Fitting a nanobody to a Bacillales ribosomal-protein-serine acetyltransferase

One glutamate on a β-strand of this target offers a binder two things at once: a backbone to pair with and a negative charge to match. Nearby, helices present a stretch of mostly hydrophobic side chains. The target is a ribosomal-protein-serine acetyltransferase from Bacillales, possibly just one domain of it, and the binder is a 118-residue nanobody. Every structure and binding outcome here comes from computer prediction, with nothing measured.

Target sequence: MSENAQGNGIITKCIQSLTRYLFDEMKLNRIEIQCAAGNTKSIKVPERLGFTAEGIKKDGQWLHDHYEDIVIYSLLEKDWRKMFGNL

Starting nanobody: QVQLVESGGGLVQAGGSLRLSCAASGSTFSDLNIGWYRQAPGKQRDFLAVIPPASIIIYADSVKGRFTISRDNAKNTAYLQMNSLKVEDTAVYYCAADSGTYPRLHYWGQGTQVTVSS

A model of the two together, with the target as the first chain:
């Protein structure tokens, strides 16, 4: 069975739309996404959208009753445009 | 219709900190993408950060490590914590929102002035 596309697919579409807006309208050269390392659904989103993992920010976010590591992803406009710019 | 009101701006010395607040009304806050932008005199409006309903946060590279966006859905409020402020951070700071379904629906607050003195 495929993963739950409803929850993950909606998030992916949201981030895809935000990324396009940031590159096309806000004219950014580079954007950065931060995700909790333990959130397996969230870390798939930047990977699916062609972001590059650049490192981990240890204890980067308080989550309920403990700190959690944050994975840092980045994407350059030129690389995004090669992959998705005509879609 | 979403209405946004920023607060928390003011005068601060370089190296200092401020926390901006963005109070929202008129829609289900937990469904909104909430972002922070700024505009210095004579410059174009710059993107700073956006926090979607998901556990994913997007930052502009220019403020990485110094600014933190967060949200409190119970209070219908988003925050921008600004640390290690520099004179070049002087600007009017705006909160903006859109729905996750239509990312081009952008509602904007009136802005709050942040002035960083050396």
């Amino acid at each position: 069975m495929s993963e739950n596309a409803q929850g993950n697919g909606i998030i992916t579409k949201c981030i895809q739309s935000l990324t396009r807006y940031l590159f096309d309208e806000m004219k950014l050269n580079r954007i950065e996404i931060q995700c909790a390392a333990g959130n397996t659904k969230s870390i798939k989103v930047p990977e699916r959208l062609g972001f590059t993992a650049e490192g981990i920010k240890k204890d980067g976010q308080w989550l309920h009753d403990h700190y959690e590591d944050i994975v840092i992803y980045s994407l350059l406009e030129k690389d995004w445009r090669k992959m998705f710019g005509n879609l | 219709q979403v209405q946004l009101v920023e607060s928390g701006g003011g005068l601060v010395q370089a190296g200092g900190s401020l926390r901006l607040s963005c109070a929202a009304s008129g829609s289900t806050f937990s469904d909104l993408n909430i972002g922070w932008y700024r505009q210095a005199p004579g410059k174009q409006r710059d993107f700073l950060a956006v926090i979607p309903p998901a556990s994913i946060i997007i930052y502009a590279d220019s403020v990485k490590g110094r600014f933190t966006i967060s949200r409190d859905n119970a209070k219908n409020t988003a925050y921008l914590q600004m640390n290690s402020l520099k004179v070049e951070d002087t600007a009017v700071y705006y909160c903006a929102a859109d729905s996750g379904t239509y990312p081009r629906l952008h509602y904007w607050g009136q802005g709050t002035q942040v002035t960083v003195s050396s």

Residues are numbered sequentially along each chain, without an antibody numbering scheme. The glutamate is the target's E32. In the starting model, the nanobody's CDR2 runs along that strand, with Y59 and I57 making backbone hydrogen bonds to target E32 and Q34. Framework residues K64 and D61 form salt bridges with target E32 and R30, while Y37 and F47 cover a patch around target M26. From CDR3, R104 reaches target E25.

Every swap below is in the nanobody. Each mutant is built from and compared with the baseline, the best design so far, which is initially the starting sequence.

The I56P mutant is predicted to lose a great deal of affinity for the target. In the baseline, I56 of CDR2 rests against target I15, S42 and V45. The proline version cannot be placed reliably, so it has no contacts to compare. Proline shortens the hydrophobic reach and constrains the backbone right beside the strand pairing, and either could be responsible. The baseline stays.

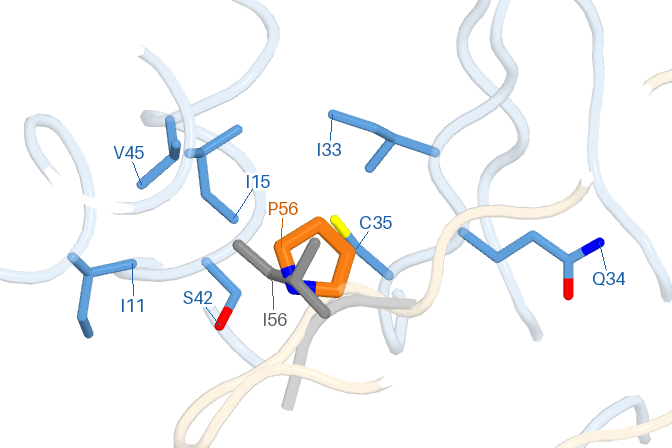
I56P laid onto the earlier pose near target I15, S42 and V45, with the old side chain gray, the new one orange and the target's residues blue. In every panel, a dashed line is a polar contact in that particular model; the text goes by what most predictions agree on, which may be fewer bonds.

After P52L, the modelled binder holds the target more tightly than the baseline does. P52, in CDR2, only grazes target C14, I15 and L18, whereas leucine settles against I15 and L18, probably filling hydrophobic space that proline leaves open. Its surroundings adjust too: Y37 gains target Y21, the hydrogen bond to target N39 passes from S55 to the backbone of A54, and A54 and I56 lose target I11 and V45 respectively. This mutant becomes the baseline.

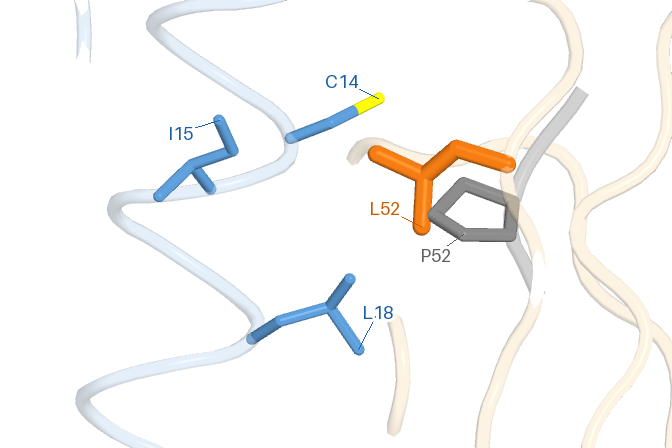
P52L beside target C14, I15 and L18.

Together, I56T and I58M sharply decrease the predicted affinity. In the baseline these CDR2 isoleucines touch target S42 and I33 respectively, and the mutant has no dependable binding arrangement. Threonine makes position 56 smaller and more polar, while methionine makes position 58 longer and more flexible. This pair alone cannot tell us which matters, and it is discarded.

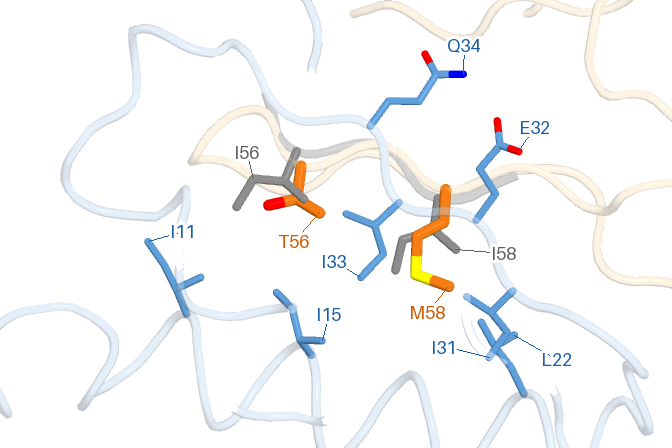
I56T and I58M laid onto the earlier pose, with target I11, I15, L22 and the strand from I31 to Q34.

With G100A, the modelled interface is plausibly as stable as before. G100 in CDR3 just brushes target C14, and alanine brushes both I10 and C14. The added methyl group seems to fit without burying enough surface to matter, so glycine stays.

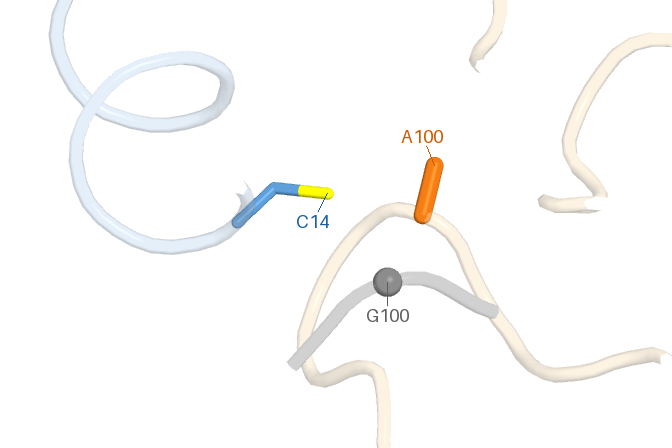
G100A beside target C14.

With R104Y, the predicted affinity stays about where it was. In the current baseline, this CDR3 arginine lies against target Y21, and tyrosine touches both Y21 and L18. Trading a positive charge for an aromatic ring with somewhat wider contact brings no clear return, and the swap is not kept.

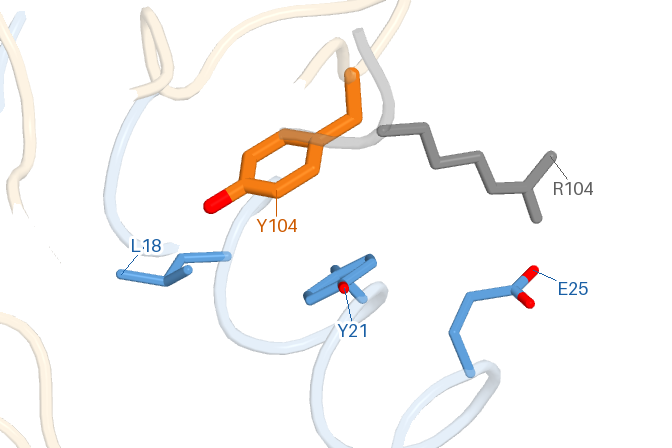
R104Y among target L18, Y21 and E25.

Introducing I57P and I58P greatly lowers the computed affinity. In the baseline, I57 pairs its backbone with target Q34 and I58 leans on target I33, but the double mutant finds no convincing position. Proline has no amide hydrogen to donate and fits poorly within a β-strand, so disrupted pairing is a likely cause, though the two swaps cannot be separated. Both are dropped.

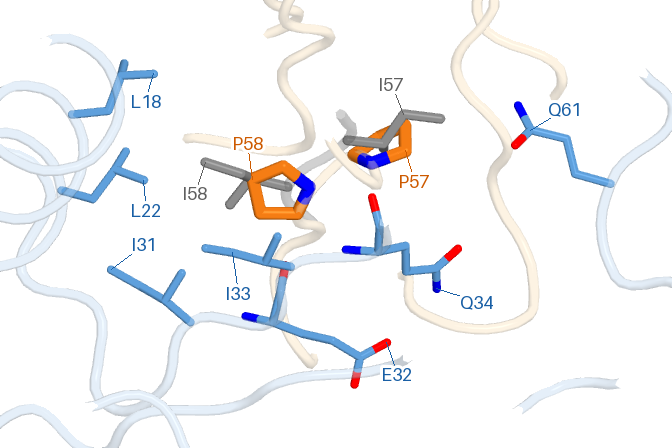
I57P and I58P laid onto the earlier pose, near target L18, L22 and I31 through Q34.

The R104A mutant is expected to keep roughly the affinity of the baseline. Alanine gives up the arginine's contact with target Y21 and makes no lasting contact of its own. Since both a large ring and a small methyl group are tolerated here, this side chain appears to contribute little in this baseline. Arginine remains.

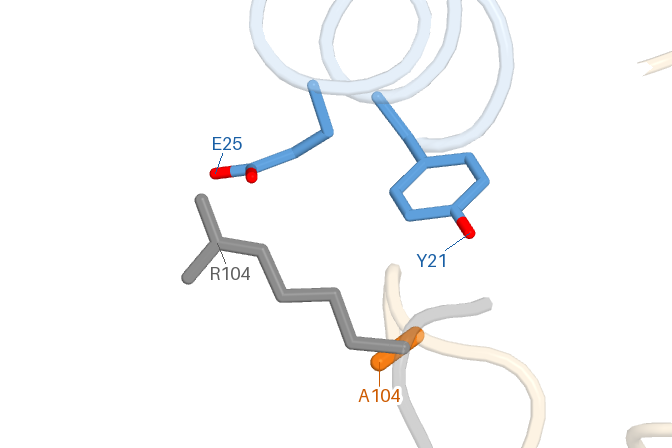
R104A near target Y21 and E25.

After I58L and R104Y, the binder is predicted to grip the target about as tightly as the baseline does. Leucine extends position 58's contact from target I33 to L18 and I31 as well, and tyrosine touches Y21 as arginine did. Nanobody D61 also loses its close approach to the like-charged target E32. These changes look favorable, yet yield no clear gain, and neither swap is adopted.

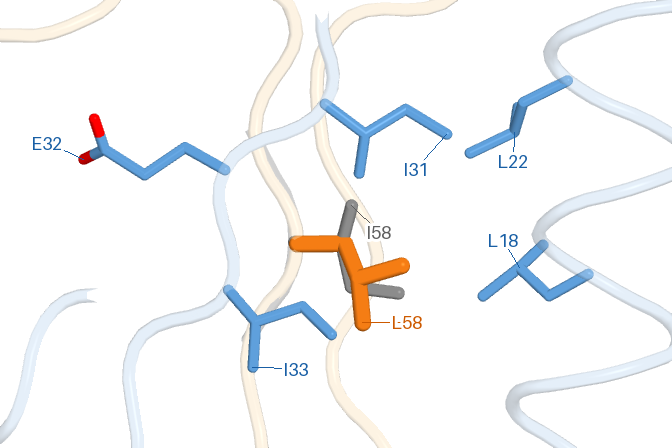
I58L among target L18, L22, I31, E32 and I33.

The G100L swap makes no clear difference to the predicted affinity. Where glycine hardly meets target C14, leucine makes real contact with I10 and C14. With alanine also neutral, position 100 looks like a roomy edge of the site where extra hydrophobic contact earns little. The baseline is unchanged.

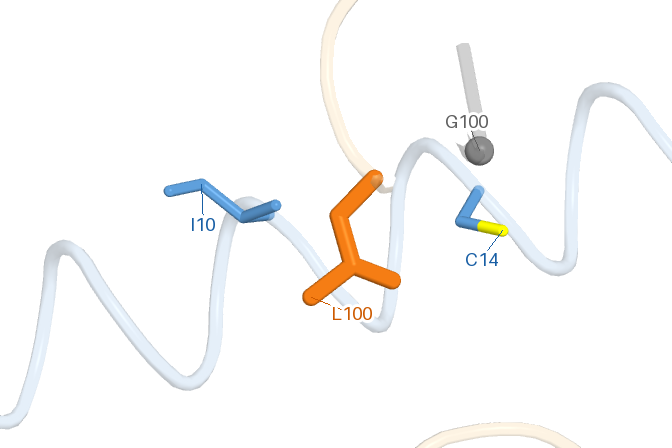
G100L against target I10 and C14.

The modelled interface after I58H is plausibly far less stable. Isoleucine sits against target I33, while the histidine mutant cannot be positioned with any certainty. A flat, polar imidazole probably suits this aliphatic environment badly, because burying its nitrogens without hydrogen-bond partners is costly. The swap is rejected.

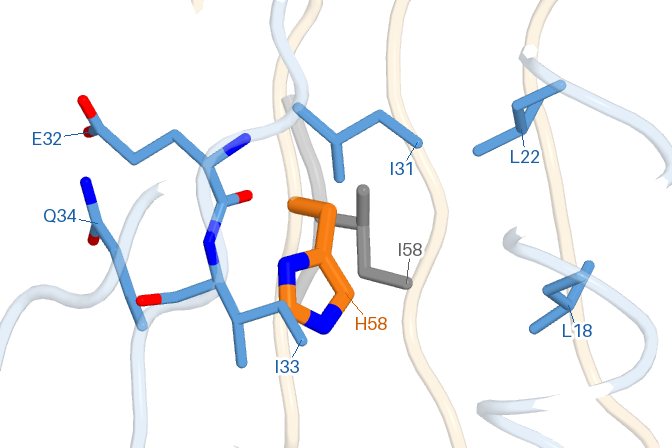
I58H laid onto the earlier pose, with target L18, L22 and I31 through Q34.

With L52A, the predicted affinity falls. Leucine lies against target I15 and L18, but alanine only skims I15. This mirrors the earlier move from proline to leucine and suggests that position 52 needs enough hydrophobic length to reach the helix. Leucine stays.

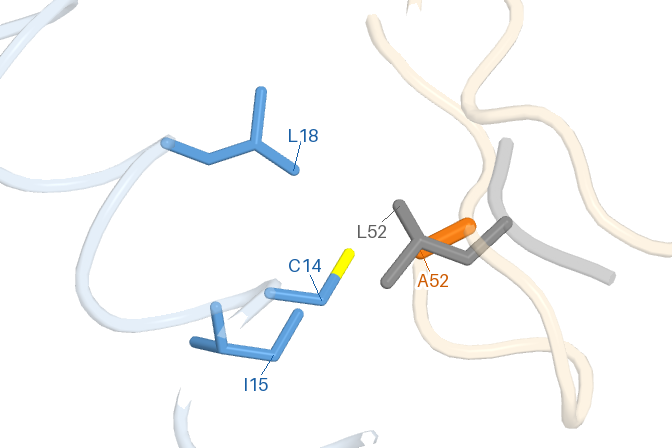
L52A facing target C14, I15 and L18.

Introducing I56P, this time into the baseline carrying L52, cuts the computed affinity severely. I56 touches target S42 here, and again the proline mutant has no trustworthy placement. The added contact at position 52 evidently does not make up for what proline disturbs, so I56 is retained.

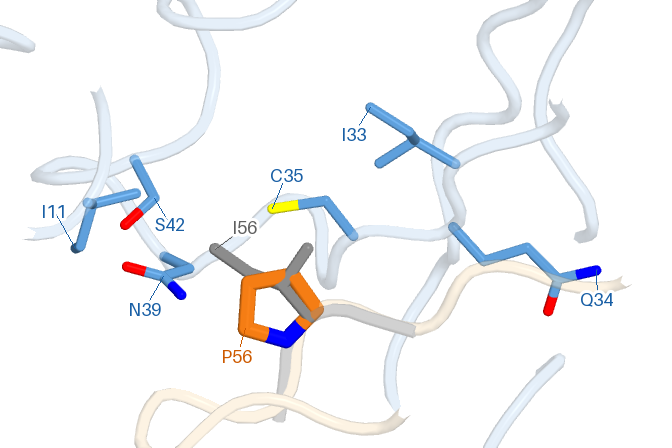
I56P laid onto the earlier pose, near target I11, I33, Q34, C35, N39 and S42.

The mutant combining I58P and P103N is predicted to lose much of its affinity. In the baseline, I58 touches target I33, while P103 in CDR3 has no consistent target contact. The mutant's arrangement is too uncertain to read. A proline between the backbone-paired residues 57 and 59 is the more natural suspect, but an effect of asparagine on the CDR3 loop cannot be excluded. Neither swap is carried forward.

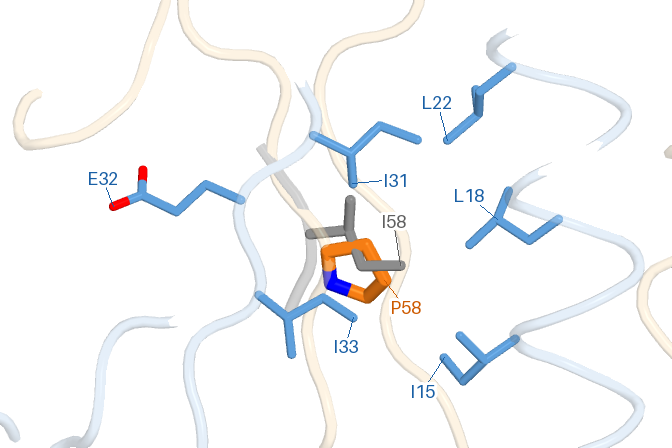
I58P with target I15, L18, L22, I31, E32 and I33.

After I58L alone, the modelled binder holds on about as tightly as the baseline does. Leucine again reaches target L18 and I31 in addition to I33, and framework A60 gains contact with target L28. Touching more residues does not necessarily mean fitting them better, and the baseline stands.

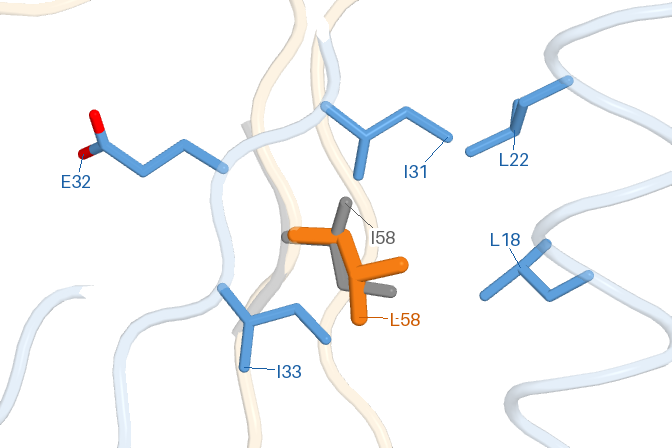
I58L beside target L18, L22, I31, E32 and I33.

The I58M swap on its own increases the predicted affinity. Methionine adds target L18 and I31 to the isoleucine's contact with I33, and A60 meets target L28. Leucine has the same partners, so the contacts do not explain the difference; perhaps an unbranched, flexible chain fits better between helix and strand. The result also points to I56T, alone or in combination, as the problem in the earlier pair. The baseline now carries L52 and M58.

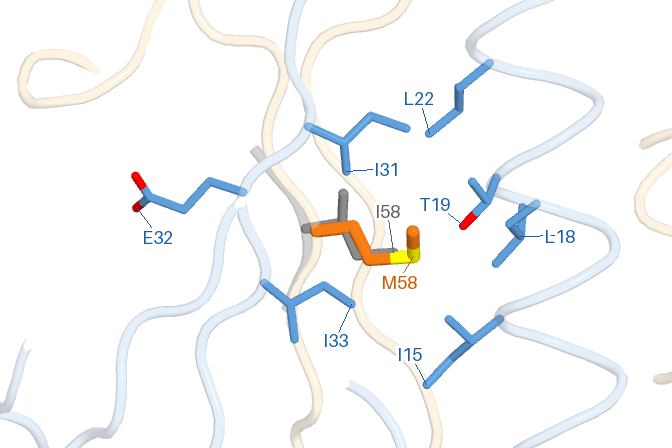
I58M among target I15, L18, T19, L22, I31, E32 and I33.

With L52G and T101Y, the modelled interface is plausibly less stable. Glycine loses the leucine's hold on target I15 and L18, while tyrosine brings the previously unengaged CDR3 position 101 against target I10. Nearby, I56 trades target I11 for V45, and M58 picks up I15. Given the L52A result, removing leucine is the likely cost, although tyrosine's own effect is not isolated. The pair is set aside.

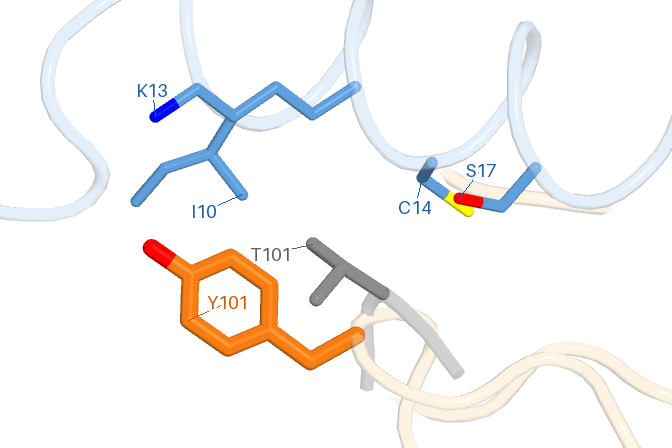
T101Y near target I10, K13, C14 and S17.

With T101D, the computed affinity remains much the same. Neither threonine nor aspartate keeps steady contact with the target. Although target K13 is in the vicinity, no salt bridge appears, and the new charge probably stays in solvent. Threonine is kept.

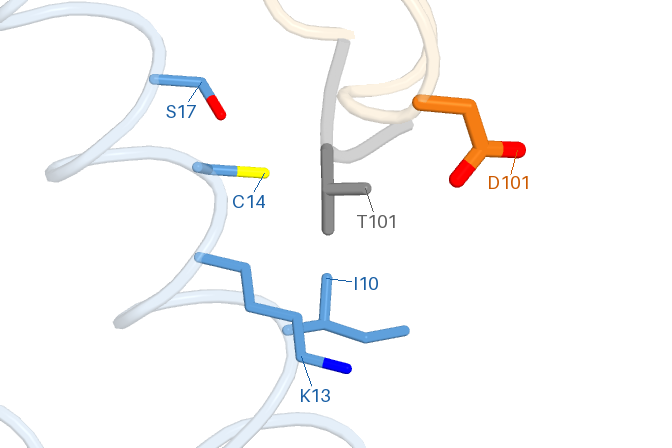
T101D with target I10, K13, C14 and S17.

Introducing S55K leaves the predicted affinity essentially unchanged. In the baseline, this CDR2 serine lightly touches target Q34 and Q61, and lysine is similarly marginal against Q34 and L63. The position seems exposed enough to accept a long, charged side chain without profiting from it. Serine remains.

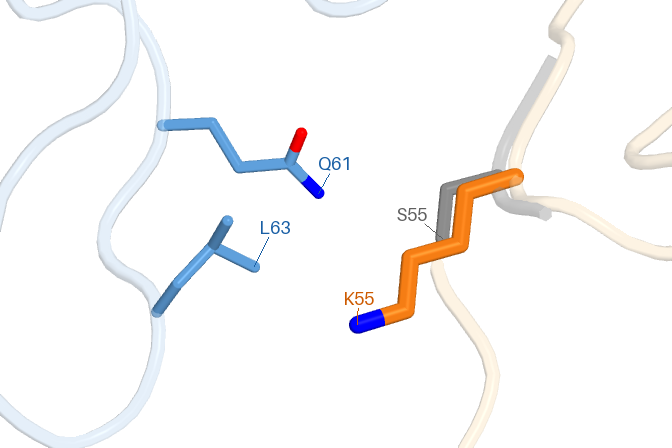
S55K near target Q61 and L63.

The mutant with A54G and L105P is expected to gain affinity for the target. In CDR2, A54 by now only grazes target N39, whereas glycine makes a backbone hydrogen bond to it. In CDR3, L105 has no stable contact, whereas proline rests against target Y21, and neighboring R104 regains its salt bridge with target E25. Glycine may let one loop turn more freely while proline steadies the other, but neither is tested alone, so the credit is shared. Both swaps enter the baseline.

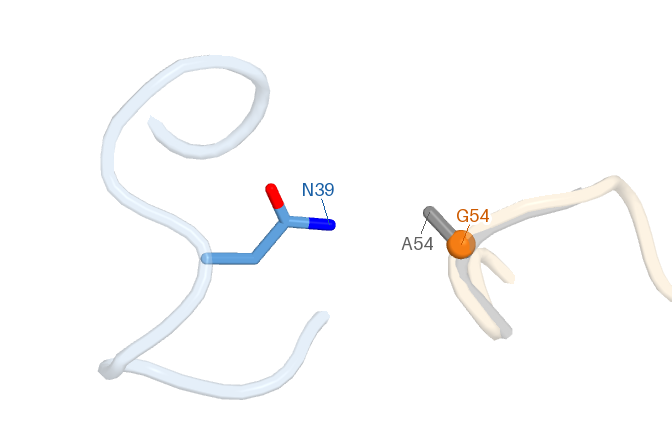
A54G beside target N39.

That mutant is the best design overall. It carries P52L, A54G, I58M and L105P, has a confidently modelled interface, and is predicted to bind far better than the starting nanobody.

Final nanobody: QVQLVESGGGLVQAGGSLRLSCAASGSTFSDLNIGWYRQAPGKQRDFLAVILPGSIIMYADSVKGRFTISRDNAKNTAYLQMNSLKVEDTAVYYCAADSGTYPRPHYWGQGTQVTVSS

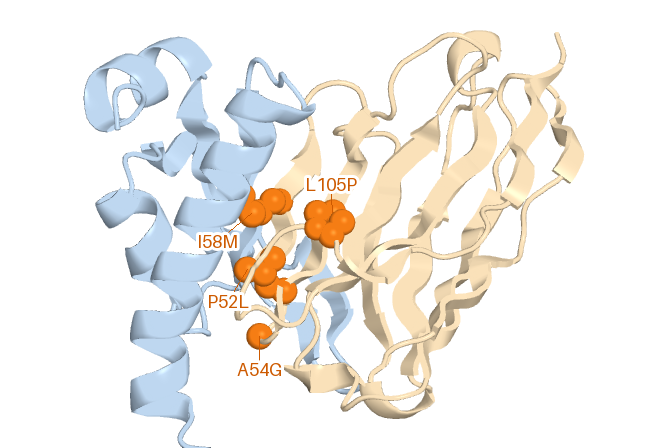
The whole final complex, with the target pale blue, the binder pale orange and the side chains that differ from the start as orange spheres.

For this target, the predictions favor a binder that pairs with its strand and fills the hydrophobic space beside it. Nanobody positions 57 and 59 supply backbone hydrogen bonds to target Q34 and E32. Between them, position 58 does best with methionine against target L18, I31 and I33, with leucine and isoleucine acceptable. Position 52 favors a substantial aliphatic side chain, leucine among those tried, against the helix bearing target C14, I15 and L18. Position 56 is best left as isoleucine, next to target I15 and S42.

Around this core, the final model has aromatic Y37 and F47 over target Y21, L22, M26 and L28, and the charges of D61 and K64 matched to target R30 and E32, though none of these framework positions is varied. G54 and P105 are favored as a pair, meeting target N39 and Y21. The swaps tried singly at positions 55, 100, 101 and 104 make little predicted difference, even when they add contact.

The predictions argue against a small side chain at 52, proline at 56 and histidine at 58. Threonine at 56 and proline at 57 or 58 also look best avoided, although that evidence comes only from paired swaps.